Engineer: The site on this NTR domain-containing protein from Adineta steineri mixes greasy strand residues with charged and polar ones. How does a nanobody cover the first kind without stranding the second?

The target is: MMYSLLLFTVLIGSTISCKCAMHPALNEDFQKTHTIFMGSVVSKSQSPTLIDAVEYTMKVEEAYKGTSVGAILIVRARVNGASCGIGDISVGDHWQMWLSEDGTTNSCTRSTSDINENRAELQQLANQ

The starting nanobody is: QVQLQESGGGLVQAGGSLRLSCAASGNISNIVLTGWYRQAPGKERELVASISSSGSTFYADSVKGRFTISRDNAKNTVYLQMNSLKPEDTAVYYCAAFARPPGVDPNKPIELYAYWGQGTQVTVSS

Predicted structure:
Amino acid sequence: MMYSLLLFTVLIGSTISCKCAMHPALNEDFQKTHTIFMGSVVSKSQSPTLIDAVEYTMKVEEAYKGTSVGAILIVRARVNGASCGIGDISVGDHWQMWLSEDGTTNSCTRSTSDINENRAELQQLANQ
Amino acid sequence: QVQLQESGGGLVQAGGSLRLSCAASGNISNIVLTGWYRQAPGKERELVASISSSGSTFYADSVKGRFTISRDNAKNTVYLQMNSLKPEDTAVYYCAAFARPPGVDPNKPIELYAYWGQGTQVTVSS
């Protein structure tokens, strides 16, 4: 009796969507984040080991933390929203990226295609 | 270490064509992206076109439809076919290769290491 009920609840729970904690305040999130920049996607490739993961090669156009203008960075993210992916970004797109040390990001971070989000405050924080 | 050898620059009349070549040698297995940059007098160096190891291409808006980047894997050579050339295409063209840093966890470093060629002059006369 109890084994059958537990099996059904476990199976149902395995189909969950992405759930995110609230972001820290901007200045706290800035301090905890390894790399923050705005840039353009110059190439992308599928991960050889994860079907839903993409490596983006990005040119840094504005640097806020952990990089410099003109650098070429690898950004790693999943596509699927249920995996906290950021969608399928196209070559030529501009993004504001908030990266972990290994170059990963996800939909729970402040990474956004709205490149003007917090831009003035980010520029101020970068100058400190 | 990667060495890049550029060739194919020169003087051409407007409307003409040139094909630039960039031959890569050395430890080329870590190259993620190869691109052509150009620098005109008094201007900053700009990315013109790039091709990734997976074949994904990028073009600056100023050259779309006129320039084509391609790769011959057997020769480890990247080409830039430049058609319908204009006087504003006059610049020194640099090949650049961007590689994963050696000897480091491949999932850890995010900034690619850059190797540059010496540059080749392209001059488009009116």

Analyst: Every structure and outcome here is computed, with no experiment behind it. Numbering is sequential along each chain, not by an antibody scheme. Initially, the binder's CDR3 pairs backbones with target I72 and I74, while CDR1 and CDR2 lie against target V42 and S43. Each trial is compared with the parent sequence, the best design so far.

Engineer: Is binding better or worse with L to P at position 33, K to N at 108 and E to F at 111?

Analyst: Far worse, the prediction says. In the parent sequence, L33 rests on target V42, E111 on target A71 and L73, and K108 grazes target E101. The variant has no reliable placement, so no single mutation can be blamed.

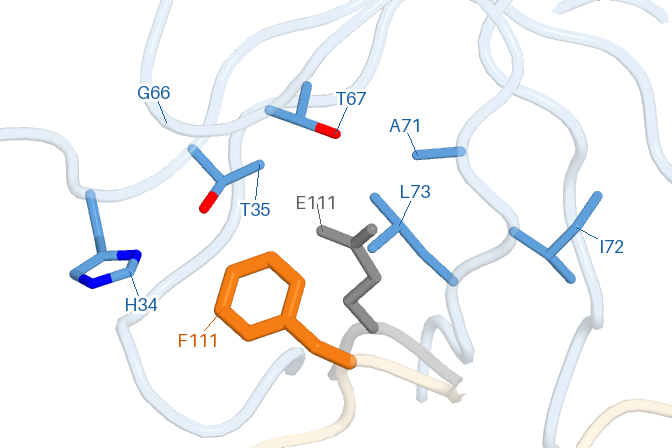
E to F at 111 near target A71, I72 and L73, with the old side chain gray, the new orange and target residues blue. These views use one predicted model apiece and draw its polar contacts as dashes; some don't hold up in repeat predictions, and the text doesn't count them.

Engineer: Does Y to E at position 113 gain or lose affinity?

Analyst: It gains predicted affinity and becomes the parent sequence. Neither side chain at this CDR3 position steadily touches the target, and binder I110 loses contact with target D102, so the contacts don't explain the gain.

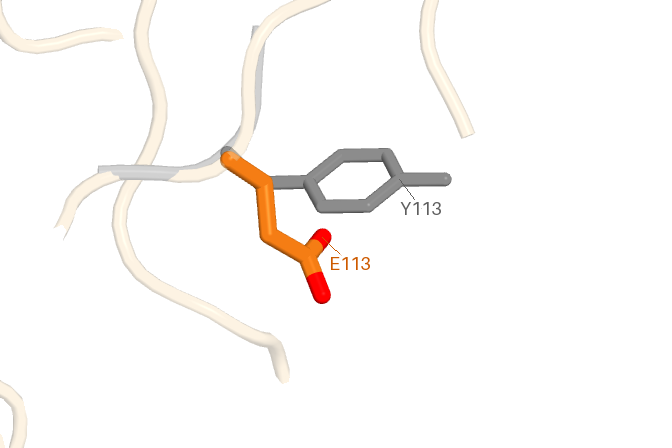
Y to E at 113, with no target residue close enough to draw.

Engineer: Which way do S to D at position 56 and I to E at 110 move binding?

Analyst: Sharply downward in the model. D56 gains a hydrogen bond to target K44's backbone, but E110 gives up isoleucine's packing and its backbone bond to target I74. A carboxylate plausibly suits neither greasy L73 nor acidic E101 on the target.

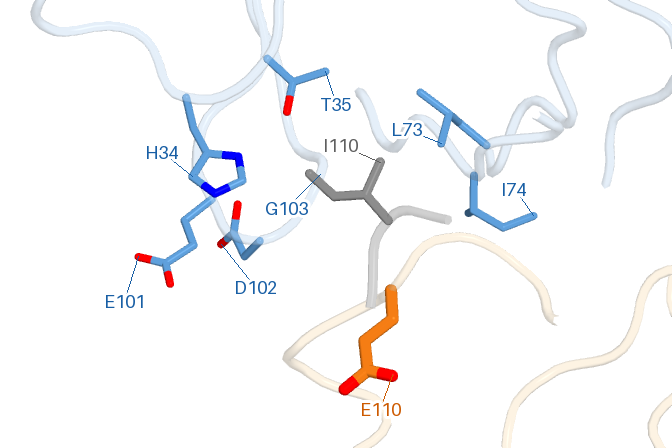
I to E at 110 near target L73, I74 and E101.

Engineer: Is binding better or worse with F to M at position 58 and E to Y at 111?

Analyst: Worse, as predicted. M58 keeps phenylalanine's target partners, V42 and V91, and Y111 adds hydrogen bonds to target G66 and T67. However, binder L47 leaves target K59 and binder N107 leaves target T49, possibly outweighing the additions.

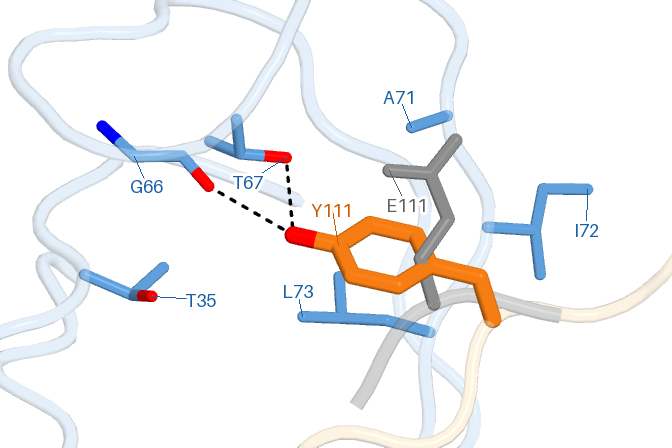
E to Y at 111 near target G66, T67, A71 and L73.

Engineer: Do T to V at position 57 and F to L at 98 gain or lose affinity?

Analyst: They lose much predicted affinity, with no dependable pose. T57 only brushes target V91, whereas F98 leans on target I72. That ring may matter, though the mutations aren't separated.

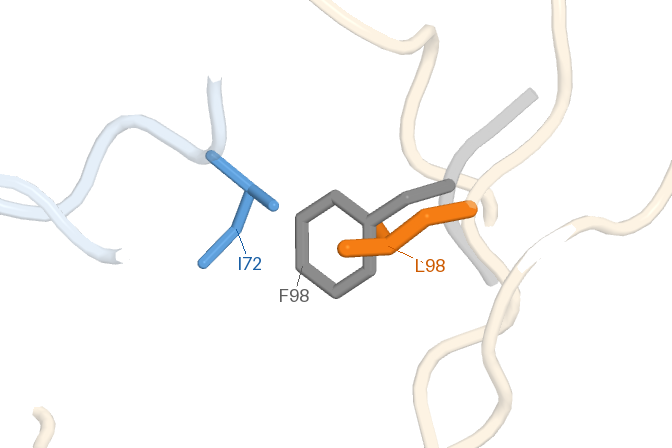
F to L at 98 beside target I72.

Engineer: Where does binding go with F to W at position 58, F to Y at 98 and L to Y at 112?

Analyst: Steeply down, by prediction, and the pose is uncertain. The original residues cover target V42, V91, I72 and I74. Larger, more polar rings may fit these hydrophobic surfaces poorly.

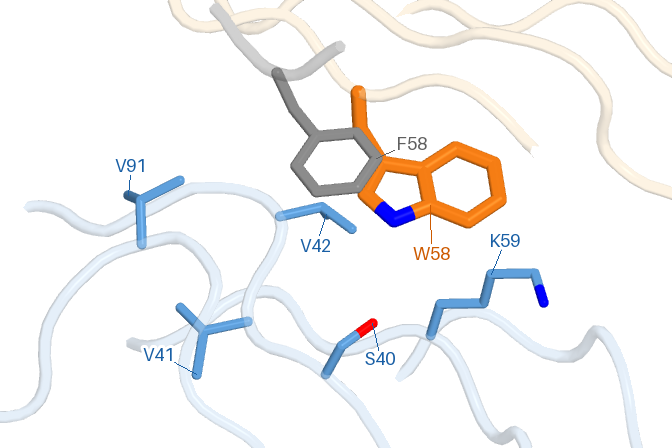
F to W at 58 near target V42, K59 and V91.

Engineer: Is binding better or worse with V to T at position 32, F to L at 98 and I to T at 110?

Analyst: Far worse, the model suggests, again without a trustworthy pose. V32 is peripheral, but F98 and I110 both pack against the target's I72 to I74 stretch. Shrinking them together could weaken that grip.

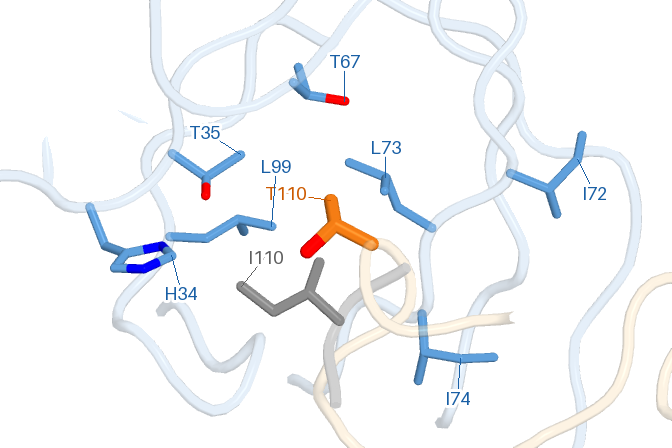
I to T at 110, laid onto the parent sequence's pose, near target T35, L73 and I74.

Engineer: Do S to Y at position 56, T to E at 57 and I to M at 110 gain or lose affinity?

Analyst: They lose predicted affinity. Y56 spreads over target S43, K44 and V91, E57 stays marginal, and M110 keeps its backbone bond while reaching target T35 and L99. These broader contacts don't account for the loss.

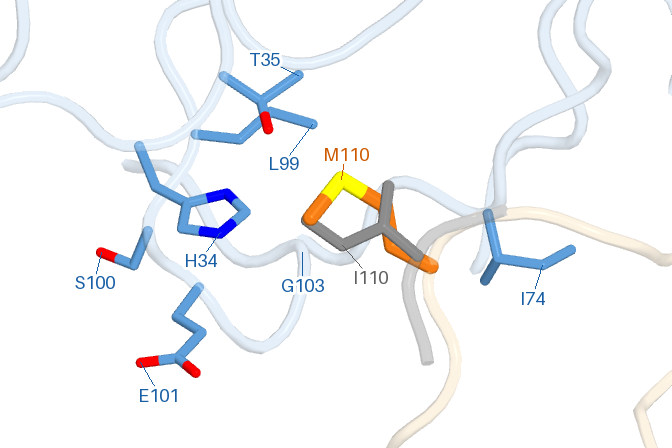
I to M at 110 near target T35, I74 and L99.

Engineer: Which way do S to T at position 54 and P to Q at 109 move binding?

Analyst: Upward in the model, and both carry forward. Position 54 still just grazes target K44. Proline hardly touches the target, whereas Q109 hydrogen-bonds to target T35 and pairs backbones with target E101, perhaps using the backbone NH that proline lacks. Binder K108 also gains a salt bridge to that glutamate.

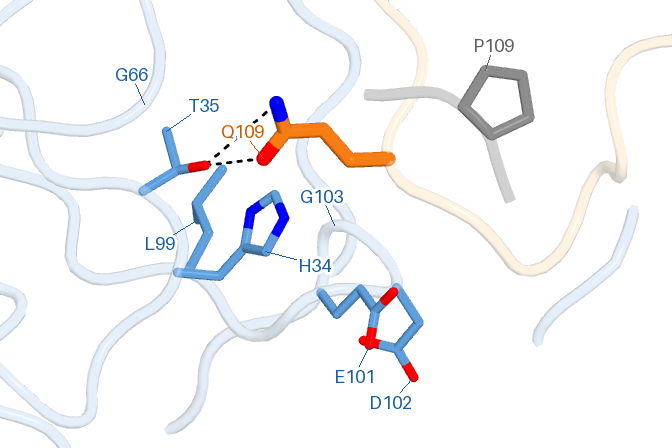
P to Q at 109 near target T35, E101 and G103.

Engineer: Is binding better or worse with I to W at position 110?

Analyst: Far worse, by prediction. Tryptophan still touches target I74 but loses the backbone bond to it, and binder Q109 lets go of target T35. This lone mutation suggests that isoleucine's shape helps seat the loop.

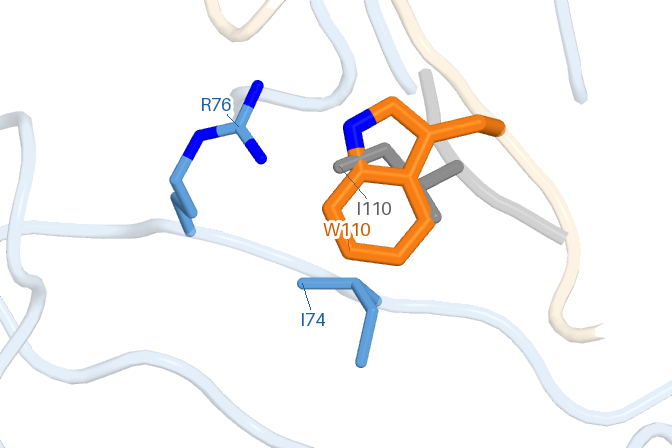
I to W at 110 beside target I74 and R76.

Engineer: Do S to Y at position 50, S to L at 52 and I to V at 110 gain or lose affinity?

Analyst: Modelled affinity falls. Y50 and L52 press on target V42 and S43, which the serines only skim, and V110 keeps its backbone bond. The pose shifts and binder F58 leaves target V42, V91 and G92, perhaps displaced by the added bulk.

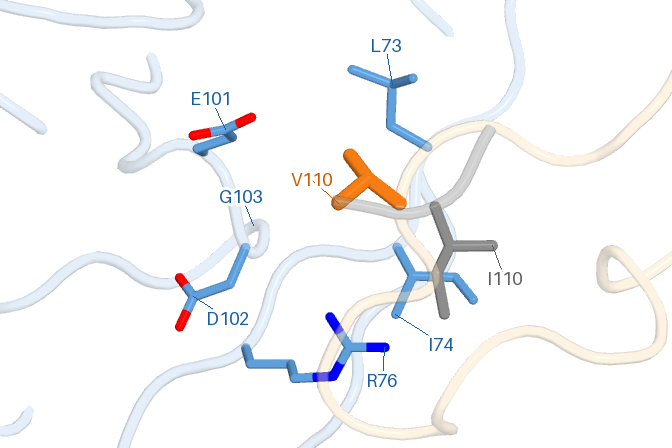
I to V at 110 near target L73, I74 and G103.

Engineer: Where does binding go with S to L at position 52 and I to L at 110?

Analyst: Far downward, as computed. L52 meets target S43, while L110 packs against target T35 and L73 instead of I74. Binder K108 loses its salt bridge and Q109 its bond to target T35, so even an isomer may unsettle the loop.

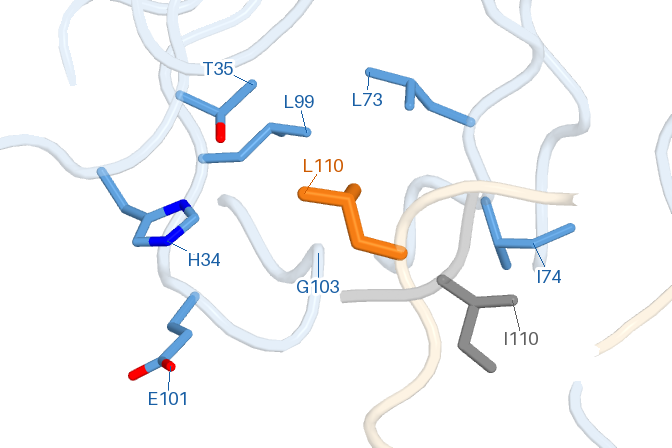
I to L at 110 near target T35, L73 and I74.

Engineer: Is binding better or worse with S to D at position 56, R to Y at 100 and Q to L at 109?

Analyst: Better, the prediction says, and all three enter the parent sequence. D56 adds hydrogen bonds to target S43 and the K44 backbone, and binder S52 now bonds to S43 too. Y100 replaces a salt bridge to target E55 with a hydrogen bond, removing a positive charge near target R76. L109 trades its bond to target T35 for greasy contact with target L73 and L99, keeping the backbone pairing. Any of these could contribute.

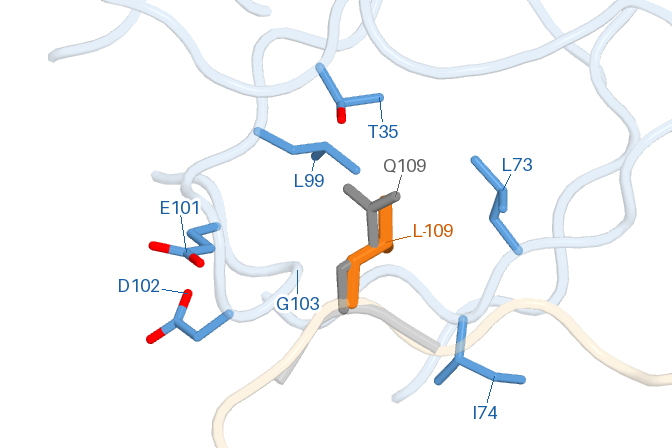
Q to L at 109 near target T35, L73 and L99.

Engineer: Do L to S at position 33, S to M at 50 and E to V at 111 gain or lose affinity?

Analyst: They lose heavily in predicted affinity. S33 abandons target V42, although M50 reaches it, and V111 keeps target L73 but not A71. CDR2's hydrogen bonds to target S43 and K44 vanish, suggesting that they depend on nearby packing.

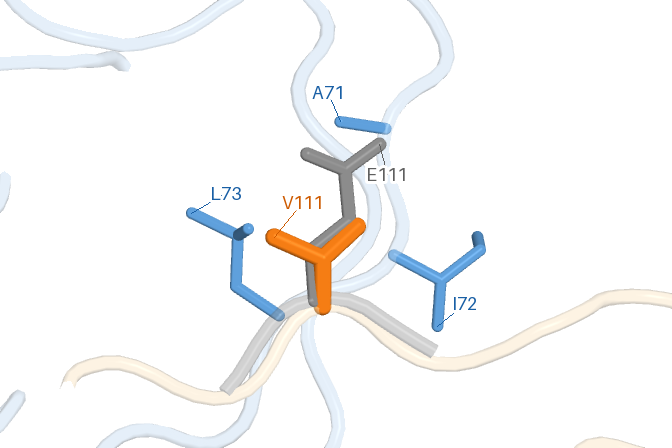
E to V at 111 near target A71, I72 and L73.

Engineer: Which way do K to R at position 108 and L to A at 109 move binding?

Analyst: Downward in the model. R108 preserves the salt bridge to target E101. A109 gains a backbone bond to target R76 but loses leucine's packing and its pairing with E101. A methyl group is probably too small for that patch.

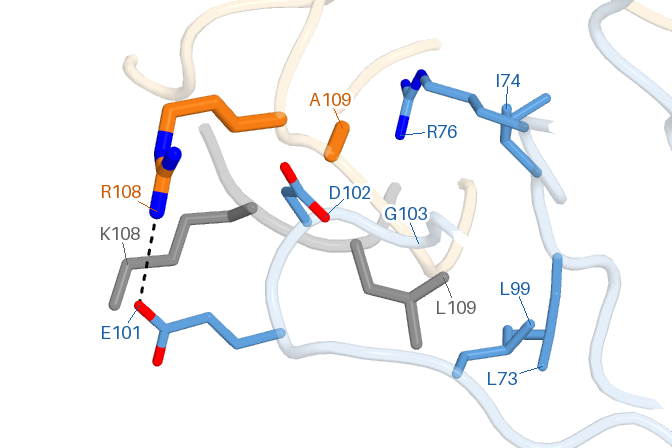
L to A at 109 and K to R at 108 near target L73, R76, L99 and E101.

Engineer: Is binding better or worse with D to E at position 56 and I to F at 110?

Analyst: Far worse, by prediction. The longer E56 loses aspartate's hydrogen bonds to target S43 and K44. F110, like tryptophan, touches target I74 without the backbone bond. Either could be costly.

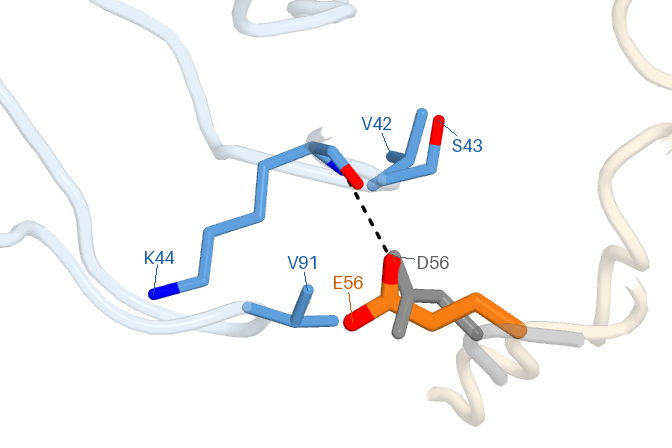
D to E at 56 near target S43, K44 and V91.

Engineer: Do S to F at position 52 and L to R at 109 gain or lose affinity?

Analyst: Predicted affinity drops steeply. F52 trades serine's bond to target S43 for packing on target V42, while binder L33 loses V42 and D56 loses S43. R109 reaches target G66's backbone but leaves target L99. Crowding near CDR2 and charge on a greasy patch are both plausible causes.

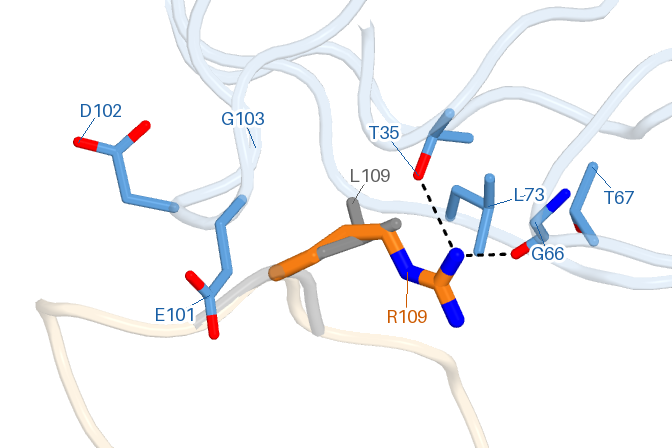
L to R at 109 near target T35, G66 and L73.

Engineer: Where does binding go with Y to V at position 100?

Analyst: Downward, as modelled. Valine cannot replace tyrosine's hydrogen bond to target E55 and makes no lasting contact. Binder S52 and D56 also lose their bonds to target S43, so tyrosine may steady the wider interface.

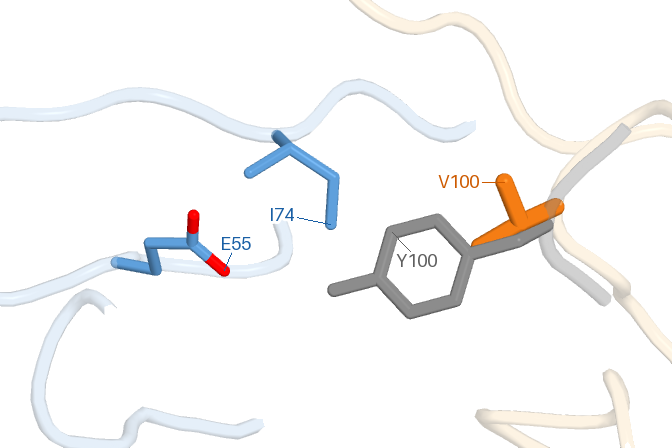
Y to V at 100 near target E55 and I74.

Engineer: Which design is best overall?

Analyst: The one carrying T54, D56, Y100, L109 and E113. It has a confident modelled interface and is predicted to bind far better than the start.

Its sequence is: QVQLQESGGGLVQAGGSLRLSCAASGNISNIVLTGWYRQAPGKERELVASISSTGDTFYADSVKGRFTISRDNAKNTVYLQMNSLKPEDTAVYYCAAFAYPPGVDPNKLIELEAYWGQGTQVTVSS

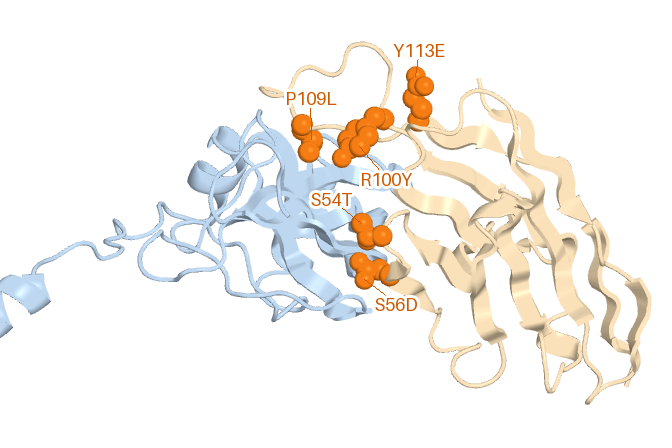
The whole final complex, with the target pale blue, the binder pale orange and side chains that differ from the start as orange spheres.

Engineer: What does this target want from a binder?

Analyst: The predictions favor backbone pairing from binder I110 and L112 to target I74 and I72, with hydrophobic cover from binder L33, F58 and F98 over target V42, V91 and I72. They favor leucine at 109 against target L73 and L99, a positive charge at 108 for target E101, and tyrosine at 100 reaching target E55. Binder E111 rests on target A71 and L73, and E113 helps for unexplained reasons. Target S43 appears to suit short polar partners, binder S52 and D56.

The predictions argue against bulk at 50 and 52, shrinking 33 or 98, and replacing I110, though most of that evidence comes from combined mutations. Added contacts are a poor guide when existing ones are lost along the way.